User: A tyrosine on one strand of this target, a bacterial response regulatory domain-containing protein, lies between a hydrophobic patch and a basic helix. How does a minibinder engage it?

Target: MKKKFNILIVDDDPQIHKIIGKMLPMETYTVRSSFSGPEALLNIEKEKPDLVILDIMMPKVSGIEVCNKIKGNQATSDIMVLILSAKDAQEDRIEGLAHGADDYIAKPFHMRHLIRKIEHMLQNKNSMTVSQ

Starting binder: MSEEDEEEEEEEEERREAVELLIKAITKLIKKLDPKEARRFARRLRRALKRAKNPEEIRRLLRKLAREVRKAVRRERRRRRRRRREEEV

Computed backbone of the complex, before any changes:
Amino acid sequence: MKKKFNILIVDDDPQIHKIIGKMLPMETYTVRSSFSGPEALLNIEKEKPDLVILDIMMPKVSGIEVCNKIKGNQATSDIMVLILSAKDAQEDRIEGLAHGADDYIAKPFHMRHLIRKIEHMLQNKNSMTVSQ
Amino acid sequence: MSEEDEEEEEEEEERREAVELLIKAITKLIKKLDPKEARRFARRLRRALKRAKNPEEIRRLLRKLAREVRKAVRRERRRRRRRRREEEV
Repeated sequence: MKKKFNILIVDDDPQIHKIIGKMLPMETYTVRSSFSGPEALLNIEKEKPDLVILDIMMPKVSGIEVCNKIKGNQATSDIMVLILSAKDAQEDRIEGLAHGADDYIAKPFHMRHLIRKIEHMLQNKNSMTVSQ
Repeated sequence: MSEEDEEEEEEEEERREAVELLIKAITKLIKKLDPKEARRFARRLRRALKRAKNPEEIRRLLRKLAREVRKAVRRERRRRRRRRREEEV
């Protein structure tokens, strides 16, 4: 039996969690939610996800800070980080990539595109464990 | 234009943007390194851009380079912190 992938969604907008949670196949993914950066870091410590979907536009604690903490800690640096950004927020995407985000997607996004990115990132994670 | 055609066009635009954004991210990281190492990574960036034969290969090479430069930046920060502690003794 193939192990399910653990996905953590980090976004202060409840609608994002609802939309993504409904569309990810429960046979393939276990999906958890965090609605803030501090909550996300606690949840990662409690149970390490395979991939974090991270809104960098969150108030108070930016997603860039969460990404940096994930990638700066050897215990968590192998977690794949997919950042969500507004289409016109190019500088935030550049900063996310500079802090180690593995890919990005603009909001609003097509659900098939999001699923394909997640699949591709998780395949690359298995390949990249050798090169890290 | 169908919905599927619009999605494909958006994905192609995103792939082109990704190259630009990765170059900018690598350049920001390189500026954080000491000058000798910065020049080495700058040459690797130029070489990757010159040698890449297709858009998929260039994105892959740039993602790899970004990871390597980021590791170098984190090592440099650790060295600076270690030196500061030693000077406090």

Expert: The binder's first helix crosses that residue, Tyr104, laying glutamates against the target's basic helix and nonpolar side chains against its Ile94, Leu97 and Ala98. The binder's third helix adds contacts alongside. Structures and outcomes here are computed, not measured, with each change judged by how a model rates the interface. Every variant is built on, and compared with, the best design so far, called the reference.

User: What happens when the binder's Glu7 goes to Asp and Arg67 to Lys?

Expert: Predicted affinity decreases. On the first helix, Asp7 keeps the salt bridge to the target's Arg112 but loses the hydrogen bond and packing with His110. On the third, Lys67 gives up a faint contact with the target's Met128. Either change could be responsible, and neither is kept.

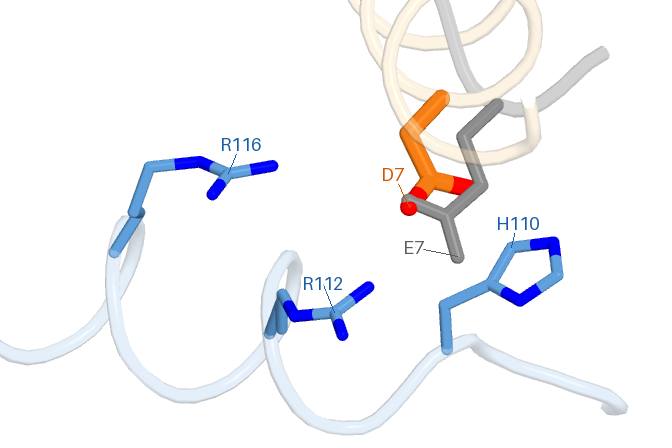
Glu7 to Asp near the target's His110, Arg112 and Arg116, with the old side chain gray, the new one orange and target residues blue. Dashes in these pictures mark polar contacts in a single prediction; a bond that most other predictions lack is treated as absent in the text.

User: And Leu21 to Asp, on the first helix?

Expert: This variant is expected to be a weaker binder. Leu21 packs against the target's Gln90, Arg93, Ile94 and Tyr104. Aspartate stays against the last two, hydrogen bonds to Gln90 and Tyr104, and forms a salt bridge with Arg93. However, the binder's Glu14 loses its hold on the target's Tyr104 and Lys117, which may outweigh those gains in this setting.

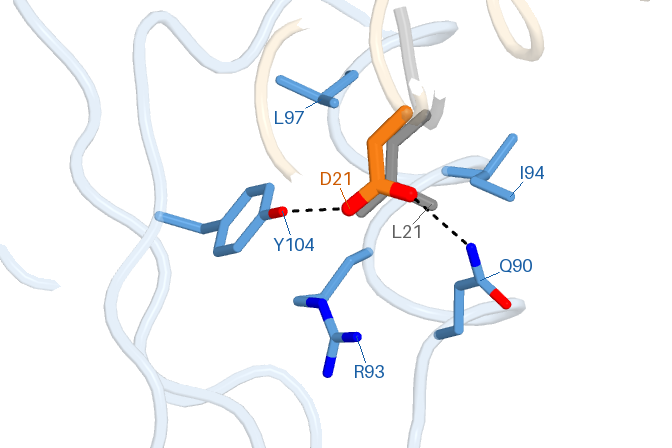
Leu21 to Asp among the target's Gln90, Arg93, Ile94 and Tyr104.

User: What about Glu14 to Lys with Arg70 to Phe?

Expert: Predicted affinity decreases sharply, and the binder has no reliable placement. In the reference, Glu14 pairs with the target's Lys117, so a lysine there could be repelled. Arg70, on the third helix, rests on the target's His99 and Gly100, where a rigid ring might fit poorly. The two effects cannot be separated.

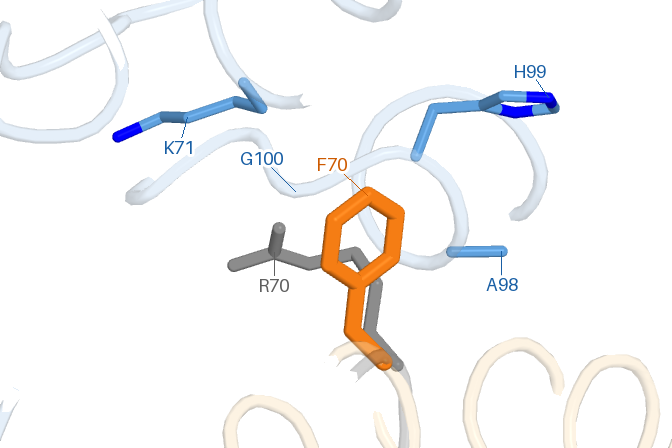
Arg70 to Phe, overlaid on the reference pose, beside the target's His99 and Gly100.

User: How does Arg59 to Tyr fare?

Expert: Predicted affinity increases. Arg59, on the third helix, makes no lasting contact, whereas tyrosine packs on the target's Asp103 and hydrogen bonds to the backbone of Asp102. The binder's Arg63 also moves its salt bridge from Asp103 to Asp102. A ring with a hydroxyl appears to suit this edge of the site, and the variant becomes the reference.

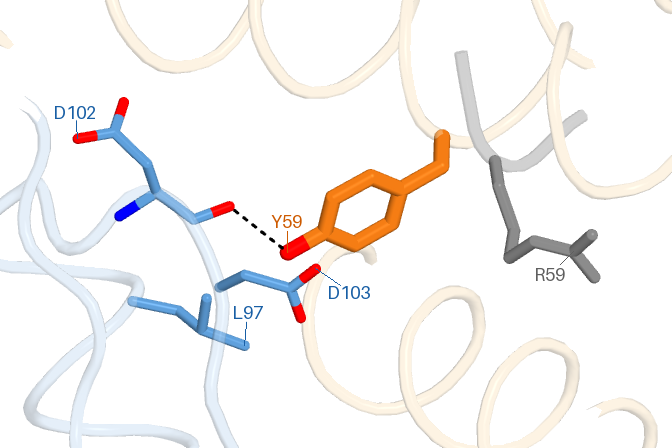
Arg59 to Tyr beside the target's Asp102 and Asp103.

User: Suppose Glu10 goes to Asp, Glu11 to His and Glu14 to Ala.

Expert: A much weaker binder is expected, with no dependable docking. Glu10 only grazes the target, but Glu11 and Glu14 form salt bridges with its Arg116 and Lys117, and both touch His113. Removing those acids plausibly unmoors the first helix, though no single change is isolated.

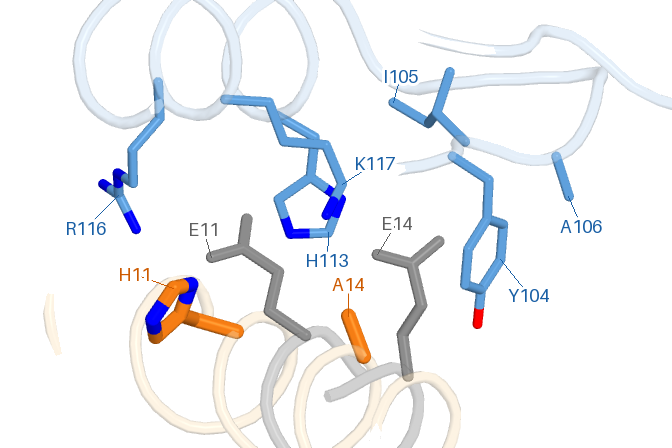
Glu14 to Ala and Glu11 to His near the target's His113, Arg116 and Lys117.

User: What follows from Glu7 to Ala, Glu17 to Asp and Leu21 to Met?

Expert: There is a large decrease in predicted affinity. Met21 keeps leucine's packing partners, but Ala7 cannot pair with the target's Arg112, and the shorter Asp17 loses the salt bridge to Arg93 and the hydrogen bond to Tyr104. The binder's Glu14 also parts from the target's Lys117. The combined loss of charge pairs may be the cause, despite a new hydrogen bond from the binder's Tyr59 to the target's Asp103.

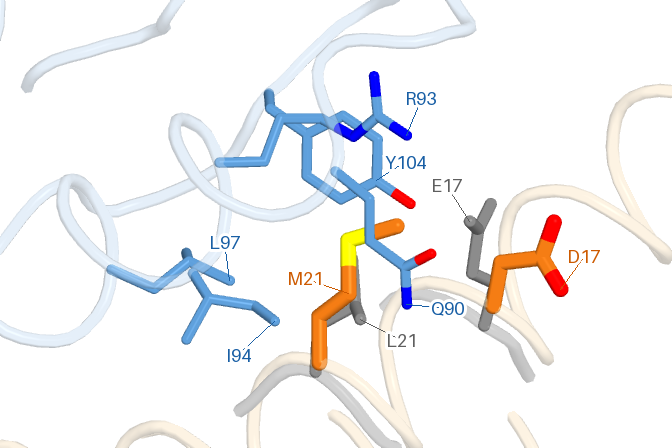
Leu21 to Met and Glu17 to Asp near the target's Arg93, Ile94 and Tyr104.

User: And Ala25 to Ser?

Expert: The variant is expected to be a far weaker binder. Ala25, on the first helix, sits against the target's Leu97 and Ala98. Serine keeps that packing and adds a hydrogen bond to the backbone of Ile94, but the binder's Leu22 loses contact with Leu97. The likely lesson is that this hydrophobic patch accommodates a hydroxyl poorly, even one that finds a partner.

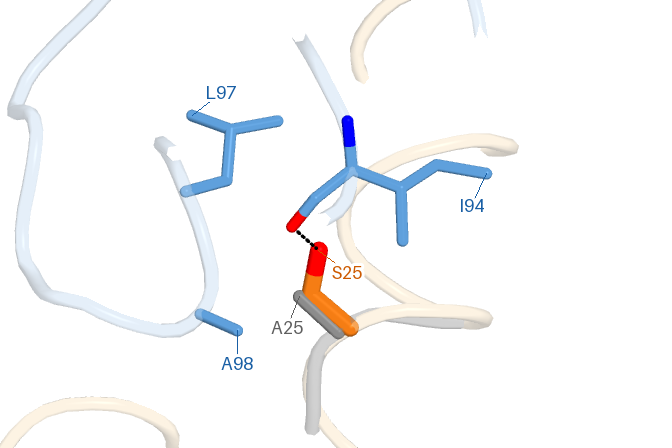
Ala25 to Ser against the target's Ile94, Leu97 and Ala98.

User: What does Lys50 to Arg do?

Expert: Predicted affinity is essentially unchanged. This position lies on the second helix, where neither side chain engages the target, and the positive charge is conserved. The reference keeps its lysine.

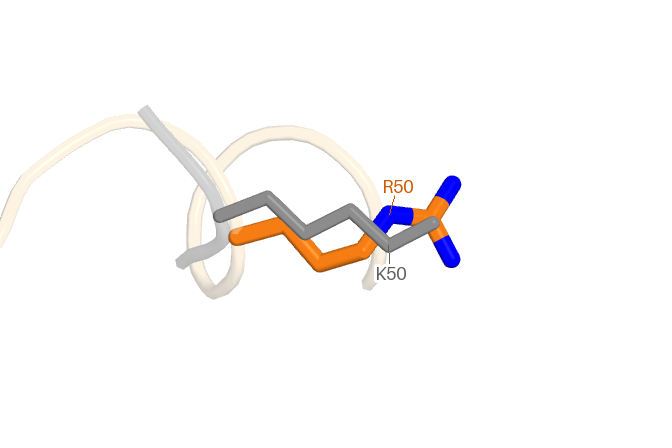
Lys50 to Arg, with no target residue close enough to draw.

User: How about Arg70 to Val and Arg74 to Gln?

Expert: Together they bring a steep decrease in predicted affinity. Valine only brushes the target's His99 and Gly100, where arginine packs, perhaps for lack of reach. Gln74 trades marginal contacts for a hydrogen bond to the target's Asn68. The first helix is affected too, with Glu11 leaving the target's His113 and Ala18 losing its backbone hydrogen bond to the target's Tyr104.

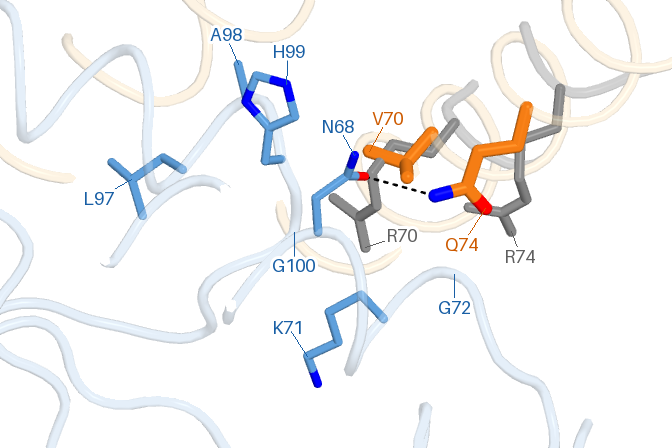
Arg70 to Val and Arg74 to Gln near the target's Asn68, His99 and Gly100.

User: Take Glu17 to Arg, Arg63 to Leu and Arg70 to Ile.

Expert: Predicted affinity decreases greatly, and no credible complex emerges. Arg17 would face the target's Arg93 with a like charge, Leu63 cannot form the salt bridge to its Asp102, and Ile70 shortens the side chain resting on its His99 and Gly100. Any of these could contribute.

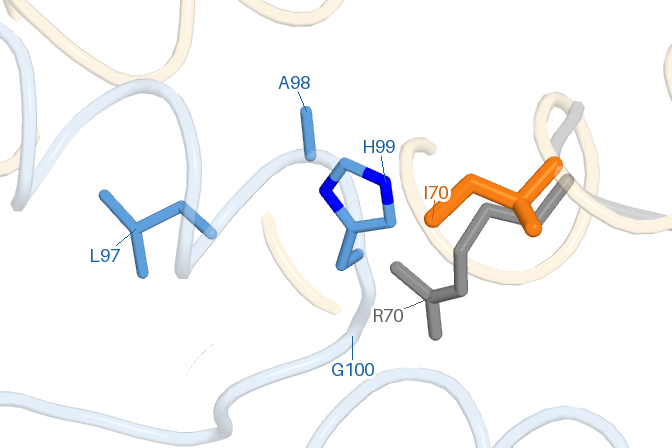
Arg70 to Ile, overlaid on the reference pose, near the target's His99 and Gly100.

User: What if Glu14 goes to Gln, Leu21 to Ala and Tyr59 to Ser?

Expert: This is expected to be a much weaker binder, and its position on the target is uncertain. Glutamine lacks the charge that pairs with the target's Lys117, alanine offers less surface to Ile94 and Tyr104, and serine removes the ring lying on Asp103. The loss may well be shared among them.

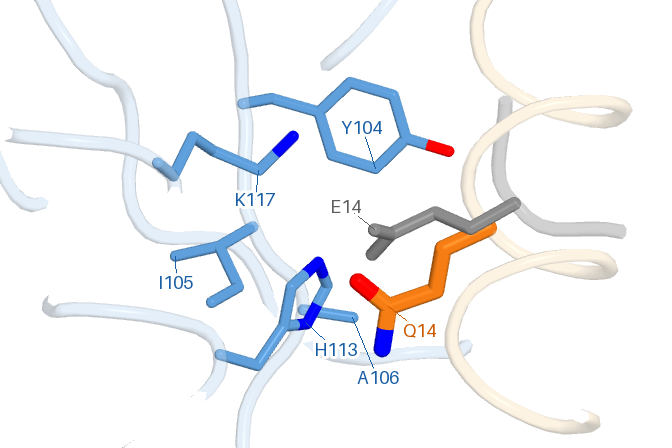
Glu14 to Gln near the target's Tyr104, His113 and Lys117.

User: And Lys24 to Met with Ala25 to Phe?

Expert: Predicted affinity decreases markedly, leaving no trustworthy pose. Lys24 packs on the target's Ile94, as methionine might also do. Ala25 is already close against the target's Leu97 and Ala98, so crowding by a phenyl ring is the more natural suspect, though the pair cannot prove it.

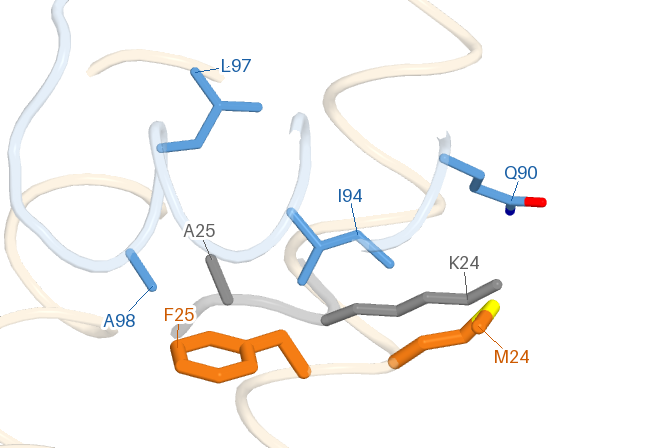
Ala25 to Phe and Lys24 to Met by the target's Ile94, Leu97 and Ala98.

User: What comes of Glu7 to Asp, Glu10 to Tyr and Leu21 to Asp?

Expert: A stronger binder is expected, and all three changes enter the reference. Asp7 adds a salt bridge to the target's Arg116 and a hydrogen bond to His113 while retaining Arg112. Tyr10 packs on His113, replacing a glutamate that hardly touches the target. Asp21 exchanges some of leucine's packing for polar bonds to the target's Gln90, Arg93 and Tyr104.

There are costs: the binder's Glu11 and Glu14 lose contacts with His113, Glu17 loses Arg93, and Glu14 approaches the target's like-charged Asp103. Both aspartates appear in earlier variants with lower predicted affinity, so their value seems to depend on context, perhaps on Tyr10 or Tyr59.

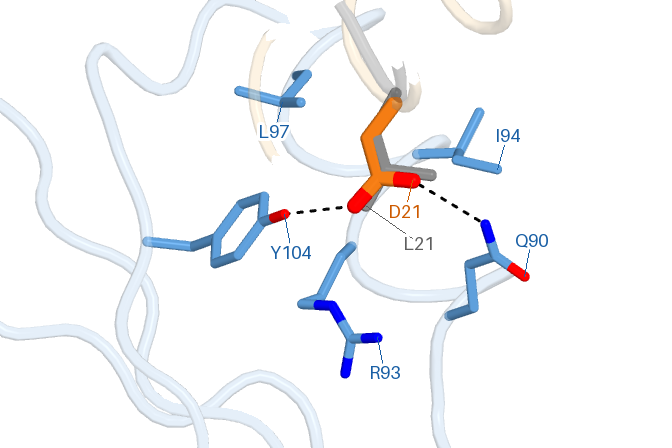
Leu21 to Asp beside the target's Gln90, Arg93, Ile94 and Tyr104.

User: What about Asp7 to His?

Expert: Predicted affinity decreases. Histidine hydrogen bonds to the target's Arg112, but the salt bridges to Arg112 and Arg116 and the bond to His113 disappear. The binder's Glu11 and Glu14 regain His113, apparently without making up the difference. This suggests that the paired arginines prefer a negative charge.

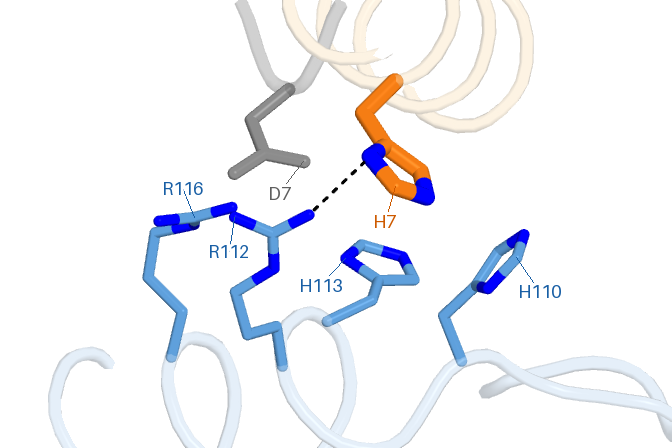
Asp7 to His near the target's Arg112, His113 and Arg116.

User: And Tyr10 to Phe with Arg15 to Ser?

Expert: The expected result is a far weaker binder with no well-defined placement. Phe10 retains a ring but lacks the hydroxyl of the tyrosine that packs on the target's His113. Ser15 removes a salt bridge to the target's Asp103, although it also takes a positive charge away from Lys117. The lost bridge is a plausible cause, but the hydroxyl may matter too.

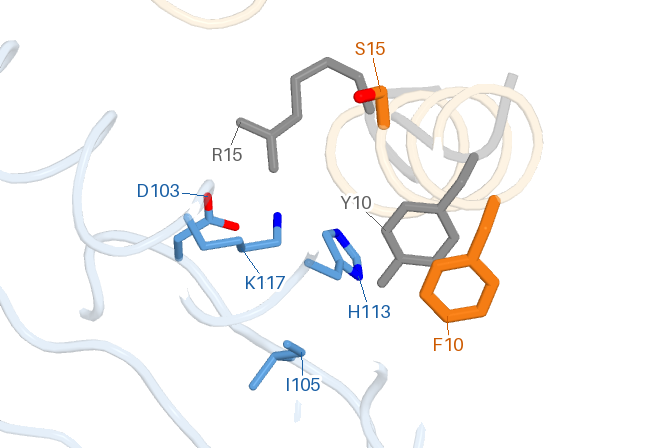
Tyr10 to Phe and Arg15 to Ser near the target's Asp103, His113 and Lys117.

User: How do Glu12 to Leu and Arg60 to Gln fare?

Expert: Predicted affinity increases, and both are carried forward. Position 12, on the first helix, stays clear of the target. On the third helix, Gln60 lightly touches the target's His120 and Asn124, where arginine has no lasting contact, and the binder's Glu56 now packs on His120. These modest contacts do not fully explain the gain.

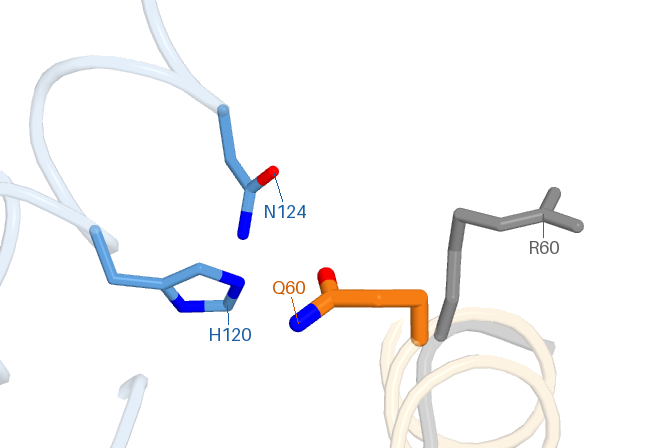
Arg60 to Gln near the target's His120 and Asn124.

User: What about Leu22 to Met, Pro55 to Ala and Glu86 to Asp?

Expert: Predicted affinity stays about the same, so the reference stands. Methionine packs on the target's Leu97 as leucine does, while third-helix positions 55 and 86 have no persistent contact before or after.

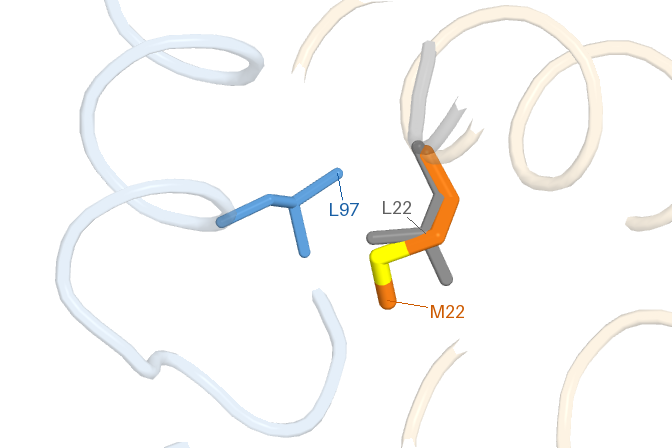
Leu22 to Met against the target's Leu97.

User: Which design is best overall?

Expert: It is the one carrying Asp7, Tyr10, Leu12, Asp21, Tyr59 and Gln60. It is expected to be a much stronger binder than the start, and its interface is predicted with confidence.

Final binder: MSEEDEDEEYELEERREAVEDLIKAITKLIKKLDPKEARRFARRLRRALKRAKNPEEIYQLLRKLAREVRKAVRRERRRRRRRRREEEV

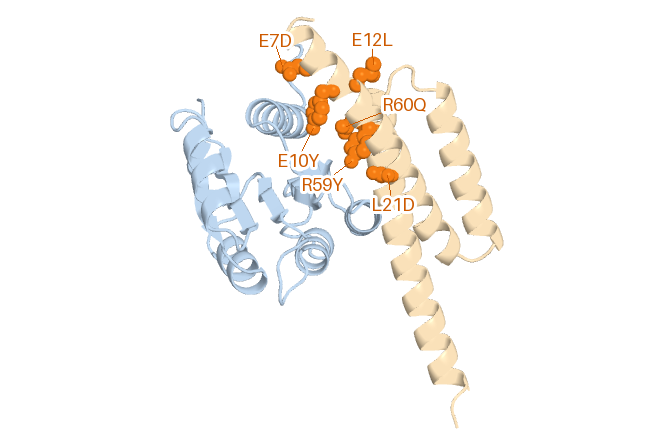
The final complex, with the target pale blue, the binder pale orange and side chains that differ from the start as orange spheres.

User: What does this target want from a binder?

Expert: The predictions favor acids at binder positions 7, 11 and 14, facing the target's Arg112, Arg116 and Lys117, with Tyr10 resting on its His113. Against the target's Tyr104 and Arg93, Asp21 works in the final combination but not as a lone change to the start. The target's hydrophobic Ile94, Leu97 and Ala98 suit a small alanine at binder position 25, with leucine or methionine at 22.

The target's acidic Asp102 and Asp103 are met by the binder's Arg15, Arg63 and Tyr59, and the tyrosine is the only gain traced to a single change. A long arginine at binder position 70 appears to suit the target's His99 and Gly100, although it is only ever changed alongside other residues.

The predictions argue against stripping or reversing the paired charges, shortening position 70, or putting a hydroxyl and probably a bulky ring at position 25. They also caution against judging a change by its new hydrogen bonds alone, since neighboring contacts can be lost in exchange.